Redesigning a nanobody against a MobB domain

The target is a molybdopterin-guanine dinucleotide biosynthesis protein B (MobB) domain-containing protein from Alphaproteobacteria.

Target sequence: MKVIGIIGWKNSGKTFFAQRIIKKLTQKGINVASIKRAHHDFDIDTPNTDSYLLRKAGSKQVIVSSSKRWAKITELDNKKEKKLEELLRELTNTDVVIVEGFKKELHKKIEIINHSNENYLFNEIENVIAVVTDNKLNTSLPQFKKNEIDLIVNFILKY

Starting nanobody: QVQLVESGGGLVQAGGSLRLSCAASRRISEFFAIAWFRQAPGKEREFVAKIIIAADLTTYGDSVKGRFTISRDNAEYLVYLQMDSLKPEDTAVYYCAARKGYGNAFDESDYDYWGQGTQVTVSS

The predicted pose of the binder on its target:
Amino acid sequence: MKVIGIIGWKNSGKTFFAQRIIKKLTQKGINVASIKRAHHDFDIDTPNTDSYLLRKAGSKQVIVSSSKRWAKITELDNKKEKKLEELLRELTNTDVVIVEGFKKELHKKIEIINHSNENYLFNEIENVIAVVTDNKLNTSLPQFKKNEIDLIVNFILKY
Amino acid sequence: QVQLVESGGGLVQAGGSLRLSCAASRRISEFFAIAWFRQAPGKEREFVAKIIIAADLTTYGDSVKGRFTISRDNAEYLVYLQMDSLKPEDTAVYYCAARKGYGNAFDESDYDYWGQGTQVTVSS
């Protein structure tokens, strides 16, 4: 199982880029999972649906299941947020995991750079293995242009 | 007319090692994935390891992760399973399987071609 983070500053296009990578990987027959760190006040369920109402009534765990998909929601109630490693252990039958967030964890990462500036994350964050930008940067890291999706996917698979 | 033949099975003491071989009658580059499965007496076939051939991407079942290694030969007719730190619960018939086309490749039903199997017995 290979784990790759997508990192970058706000509005760098991380999610859009992650979507393109996932699409290409799945077209190659690769089983892909995704992990995204959300905001503290995140609600995943739709207001006023049955599962939402059960959770608001006090259910600490809610499972929603159908013939096509299922989900589990667990309230943490001031308990520690799960670390990336713990979330990875929840995945089964997965070839590649794309991670958005958790940038201080030890997984390998690709940085998406939208603007030429001096505050690149690869100077502060461990295990950045490549950069994606349309600018030329003075770094020893492999560089890819934003439209080079096939090359980036091949880099991820070979690394 | 695809044939897969496993070899290298046998009896080994716990903590020991074995290397299994899967000989394909065609170049392994003709397949999307080649995998090892195993079946202990009275149990269902269990996914052990796979390699996605074009990508050299390996994936392992949780029970063997860190102990087993799947690899391929340079001539592209053989796939190996190196089994280290063997345990009695690794005792099973080991099967090589191949999938031709793109798709999910974790379940027994995802594979098009199967070998006859080779017995691995790990004594305590």

All structures and binding effects here are computed rather than measured, and they could be mistaken.

Problem: Would you expect the nanobody replacements Y102R/N104P (numbered sequentially along the chain) to destabilise the complex?

Solution: No, the complex is predicted to be stabilised, and this candidate becomes the incumbent, the design to beat. In the binder's CDR3 loop, Y102 rests against target K28. Arginine keeps that contact and adds a hydrogen bond to the backbone of target Q27. Proline gives up N104's hydrogen bond to target N31 but may stiffen the loop. Either replacement could account for the gain.

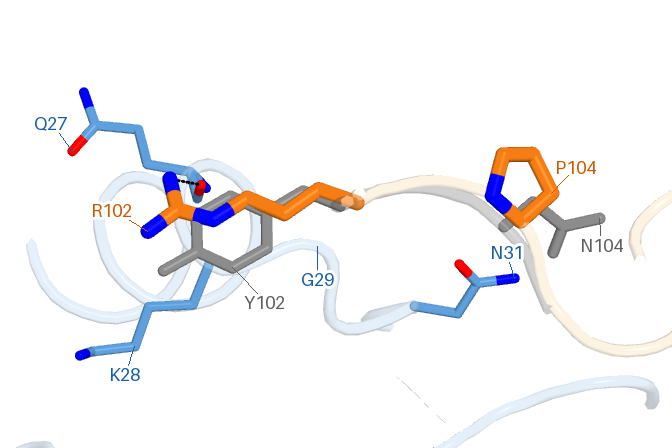
Y102R/N104P beside target Q27, K28, G29 and N31, with old side chains gray, new ones orange and target residues blue. Only one of the repeated predictions is pictured each time, with dashes for its possible hydrogen bonds; the text goes by what most predictions agree on, which may be fewer bonds.

Problem: What's the binding verdict on F32I/F106L?

Solution: Unfavorable: predicted binding is much weaker. In the incumbent, F32 of CDR1 lies against target G29, and F106 of CDR3 covers target loop residues N31, N93, T94 and D95. With both rings exchanged for smaller aliphatic groups, the nanobody cannot be placed reliably. Lost flat surface at either site is a plausible cause.

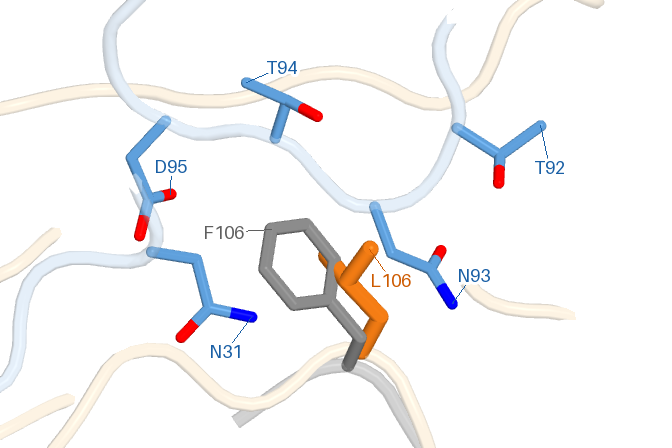
F106L overlaid on the incumbent's pose, near target N31 and T92 to D95.

Problem: Does K50R/D107M improve complementarity with the target?

Solution: No, computed binding worsens sharply. The binder's K50, in CDR2, forms a salt bridge with target D95, while its D107, in CDR3, only grazes target N93. The candidate has no dependable binding geometry. Arginine keeps the charge but may fit the space poorly, or methionine may unsettle CDR3.

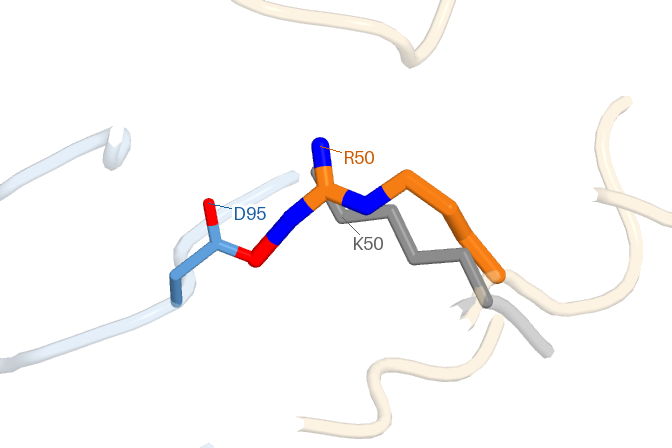
K50R beside target D95.

Problem: Would you expect F32D/F106H to destabilise the complex?

Solution: Yes, severe destabilisation is predicted. A carboxylate replaces the ring over target G29, and a smaller, polar ring replaces the one over target N31 and N93 to D95. No trustworthy arrangement emerges. Burying polar groups without suitable partners is costly, which could matter at either position.

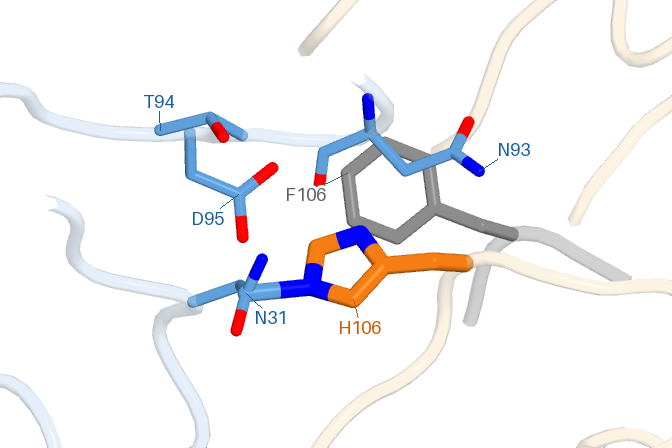
F106H with target N31, N93, T94 and D95.

Problem: What's the binding verdict on L57K/F106Y?

Solution: Unfavorable: far weaker binding is expected, and the new contacts are uncertain. L57, in the incumbent's CDR2, sits against target K2, I30 and D95. Lysine there might pair with D95, but it also brings positive charge toward K2. Tyrosine at binder position 106 adds a hydroxyl that may lack room.

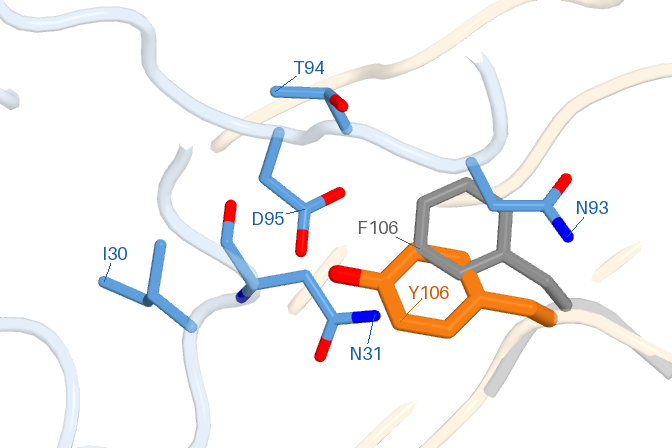
F106Y superimposed on the incumbent's pose, by target I30, N31 and N93 to D95.

Problem: Does F32Y/L57I improve the fit at the interface?

Solution: No, modelled binding is much worse. These replacements add a hydroxyl to the ring over target G29 and move a branch point in the side chain facing target K2, I30 and D95. The candidate finds no convincing position, so contacts cannot explain why such modest changes cost so much.

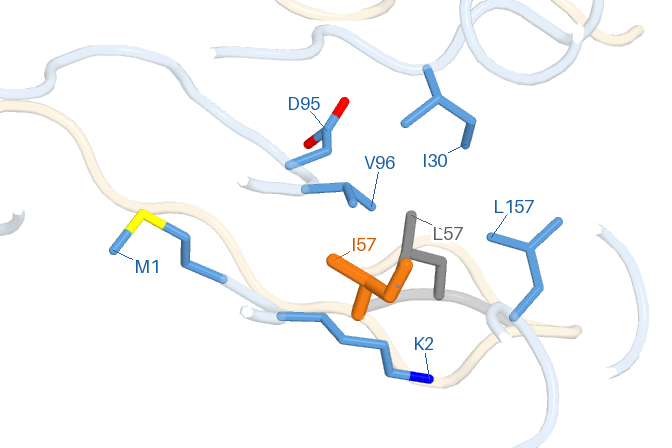
L57I among target K2, I30, D95, V96 and L157.

Problem: Would you expect I52A/D107T to destabilise the complex?

Solution: Yes, predicted stability falls. I52, in the binder's CDR2, brushes target I30 and D95, whereas alanine reaches only I30. Binder residue 107 skims target N93 before and after. These faint contacts do little to explain the loss.

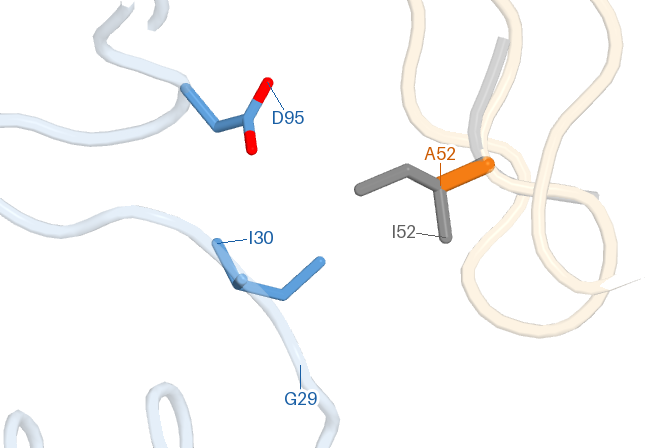
I52A near target G29, I30 and D95.

Problem: What's the binding verdict on F106M?

Solution: Unfavorable: computed binding is far weaker. Once methionine replaces the ring spanning target N31 and N93 to D95, the nanobody has no well-defined placement. This single replacement shows that F106 matters in its own right. Being hydrophobic is apparently not enough, and the site probably needs the phenyl ring's particular shape.

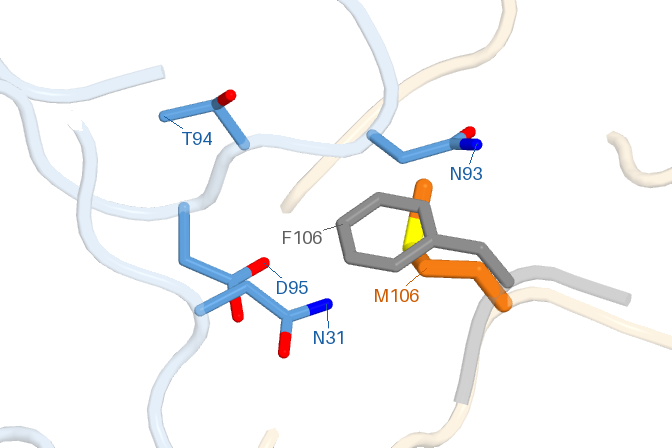
F106M beside target N31, N93, T94 and D95.

Problem: Does A55F improve complementarity with the target?

Solution: Yes, predicted binding improves, and A55F joins the incumbent. Alanine at this CDR2 position scarcely reaches L157 on a target helix. Phenylalanine settles against both L157 and target I30, probably burying nonpolar surface that a methyl group leaves exposed.

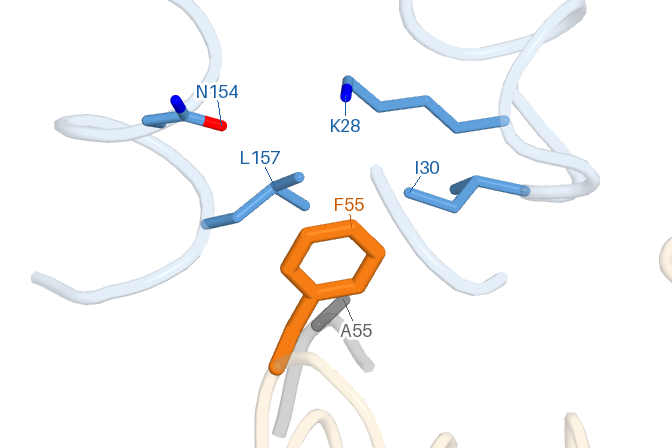
A55F with target K28, I30, N154 and L157.

Problem: Would you expect L57R/F106I to destabilise the complex?

Solution: Yes, a large loss of stability is predicted, with no reliable bound structure. The binder's L57 now leans on target K2 and I30, so arginine would put a charge beside a lysine and a hydrophobic residue. Isoleucine removes the ring over target N31 and N93 to D95, which, judging by F106M, might be damaging enough alone.

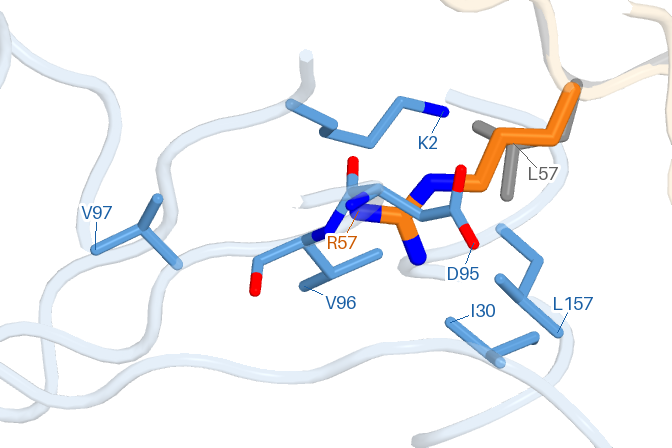
L57R overlaid on the incumbent's pose, near target K2, I30, D95, V96 and L157.

Problem: What's the binding verdict on R102L/F106K?

Solution: Unfavorable: modelled binding is much weaker. Leucine cannot make R102's hydrogen bond to the target's Q27 backbone and only skims Q27 and K28. Lysine retains just target N93 from the patch F106 covers, and binder L57 slips off target I30. The interface seems to loosen beyond the replaced positions.

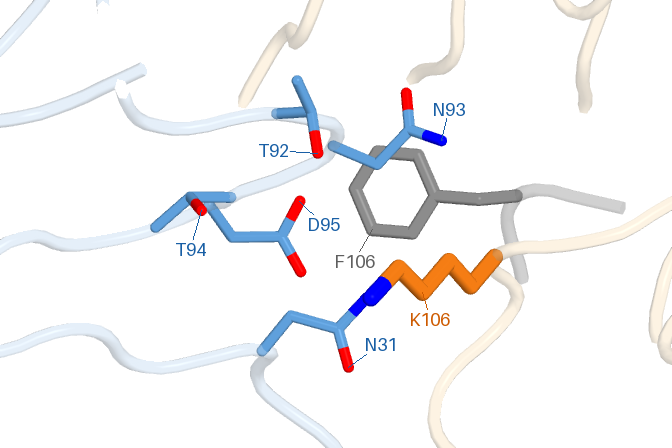
F106K beside target N31 and T92 to D95.

Problem: Does R102Y/F106Y improve the fit at the interface?

Solution: No, expected binding drops steeply, and the candidate's placement is unresolved. It removes the arginine that engages target Q27 and K28 and adds a hydroxyl near target N31 and N93 to D95. Both candidates carrying F106Y fare badly, suggesting that aromaticity alone is insufficient, though neither isolates that replacement.

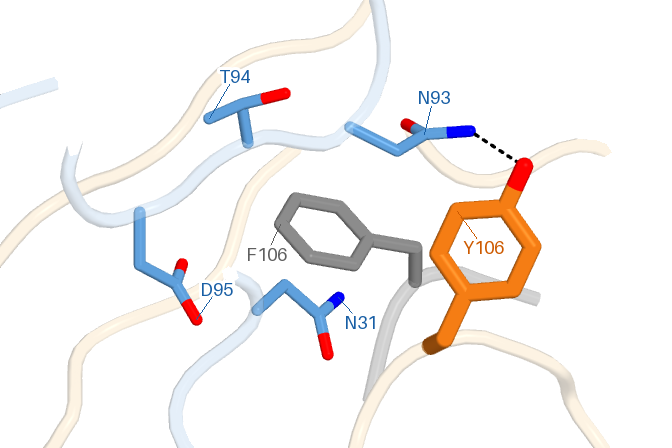
F106Y with target N31, N93, T94 and D95.

Problem: Would you expect F55I/R102Y to destabilise the complex?

Solution: Yes, the complex is predicted to be much less stable. Isoleucine keeps F55's contact with target L157 but loses target I30, as does binder L57. Tyrosine exchanges R102's hydrogen bond and packing for glancing contact with target Q27, K28 and G29. Both replacements may loosen the hold on this stretch.

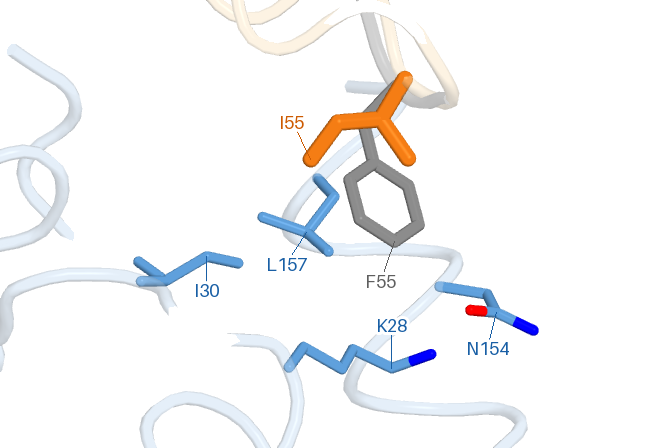
F55I near target K28, I30, N154 and L157.

Problem: What's the binding verdict on F32Y/L57I, now with F55 in place?

Solution: Unfavorable: predicted binding is weaker. Binder Y32 stays against target G29 and adds a hydrogen bond to its backbone, while I57 trades target K2 and I30 for D95. The binder's I52 also gains contact with target D95, and its F55 with target K158. However, binder R102 loses its bond to target Q27 and sits near the like charge of target K28. The new contacts apparently do not repay the losses.

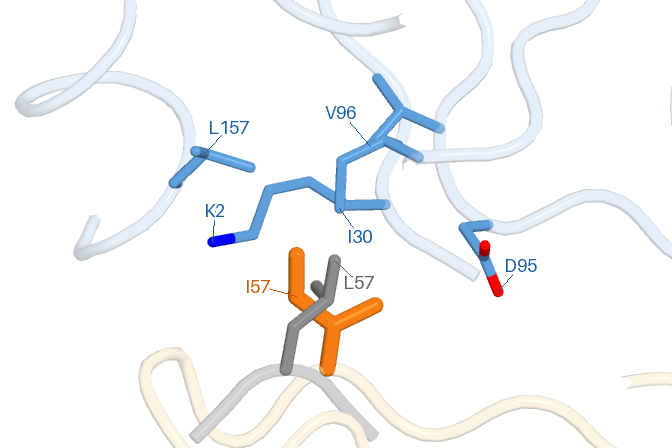
L57I with target K2, I30, D95, V96 and L157.

Problem: Does F55I alone improve complementarity with the target?

Solution: No, computed binding worsens greatly. Where F55 bridges target I30 and L157, isoleucine holds only L157, and binder L57 loses target K2. F55I therefore needs no help from R102Y to cause a large drop. The ring's reach and breadth probably matter more than hydrophobicity alone.

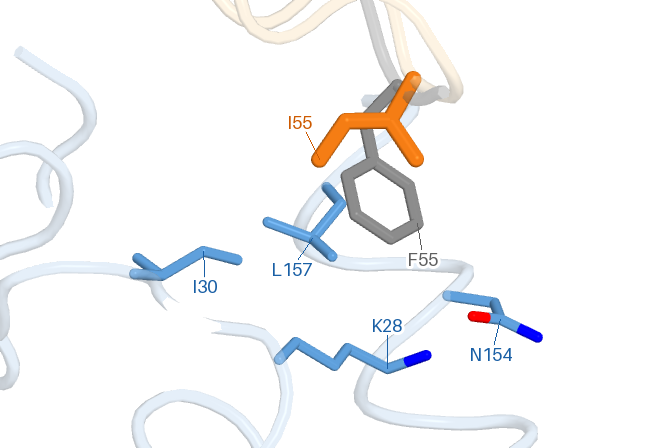
F55I beside target K28, I30, N154 and L157.

Problem: Would you expect A54E/L57F to destabilise the complex?

Solution: No, stabilisation is predicted, and both CDR2 replacements enter the incumbent. Binder L57 contacts target K2 and I30, whereas F57 spreads across K2, D95, V96 and L157. Binder F55 also gains target K28, although R102 now lies close to that lysine's positive charge. Residue 54 has no lasting target contact in either form, so the broader ring is the likelier explanation, but it is not tested separately.

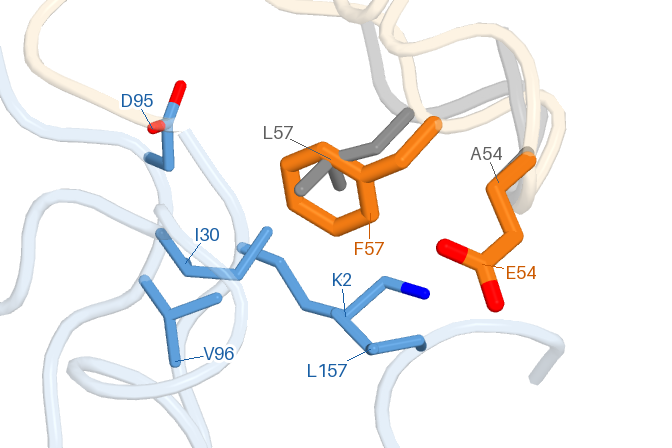
A54E/L57F with target K2, I30, D95, V96 and L157.

Problem: What's the binding verdict on T59K?

Solution: Unfavorable: much weaker binding is predicted. T59, in the binder's CDR2, hydrogen bonds to target D95. Lysine might seem a natural partner for that aspartate, but it bonds to the backbone of target T94 instead. The like-charge approach between binder R102 and target K28 disappears without rescuing the candidate. A short, well-placed donor seems to suit this spot better than a long, charged one.

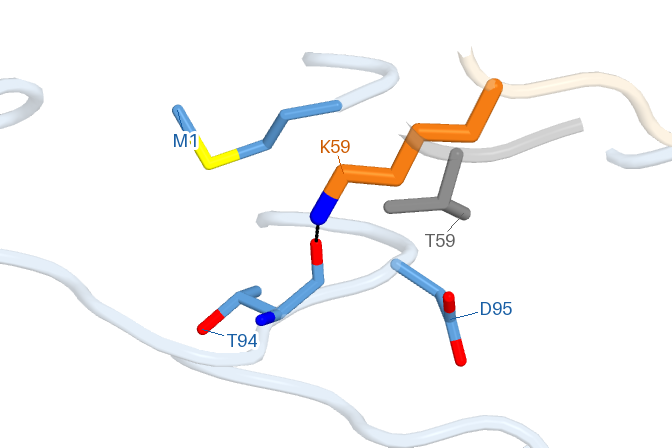
T59K near target M1, T94 and D95.

The best design carries A54E/A55F/L57F/Y102R/N104P. It is predicted to bind far better than the starting nanobody, and its interface is modelled with confidence.

Final sequence: QVQLVESGGGLVQAGGSLRLSCAASRRISEFFAIAWFRQAPGKEREFVAKIIIEFDFTTYGDSVKGRFTISRDNAEYLVYLQMDSLKPEDTAVYYCAARKGRGPAFDESDYDYWGQGTQVTVSS

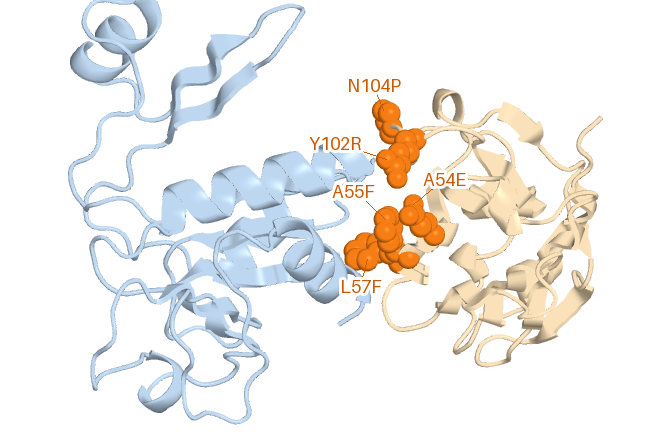
The whole final complex, with the target pale blue, the binder pale orange and side chains that differ from the start as orange spheres.

The predictions favor a binder that lays phenyl rings across this target's loops and neighboring helices. Binder F106 covers target N31 and N93 to D95, and binder F55 spans target K28, I30 and L157, with single replacements supporting both. Binder F57, over target K2, D95, V96 and L157, and binder F32, over target G29, fit the same pattern, though their evidence comes only from paired changes.

Around target D95, the predictions favor keeping the binder's T59 hydrogen bond and, less certainly, its K50 salt bridge. In CDR3, R102 and P104 are favored as a pair, although the final model has the arginine lying against the like-charged target K28 without its earlier bond to Q27. The clearest things to avoid are exchanging the rings at 55 or 106 for non-aromatic side chains and putting lysine at 59. Tyrosine or histidine at 106 and positive charge at 57 also look unpromising, though each is seen only alongside another replacement.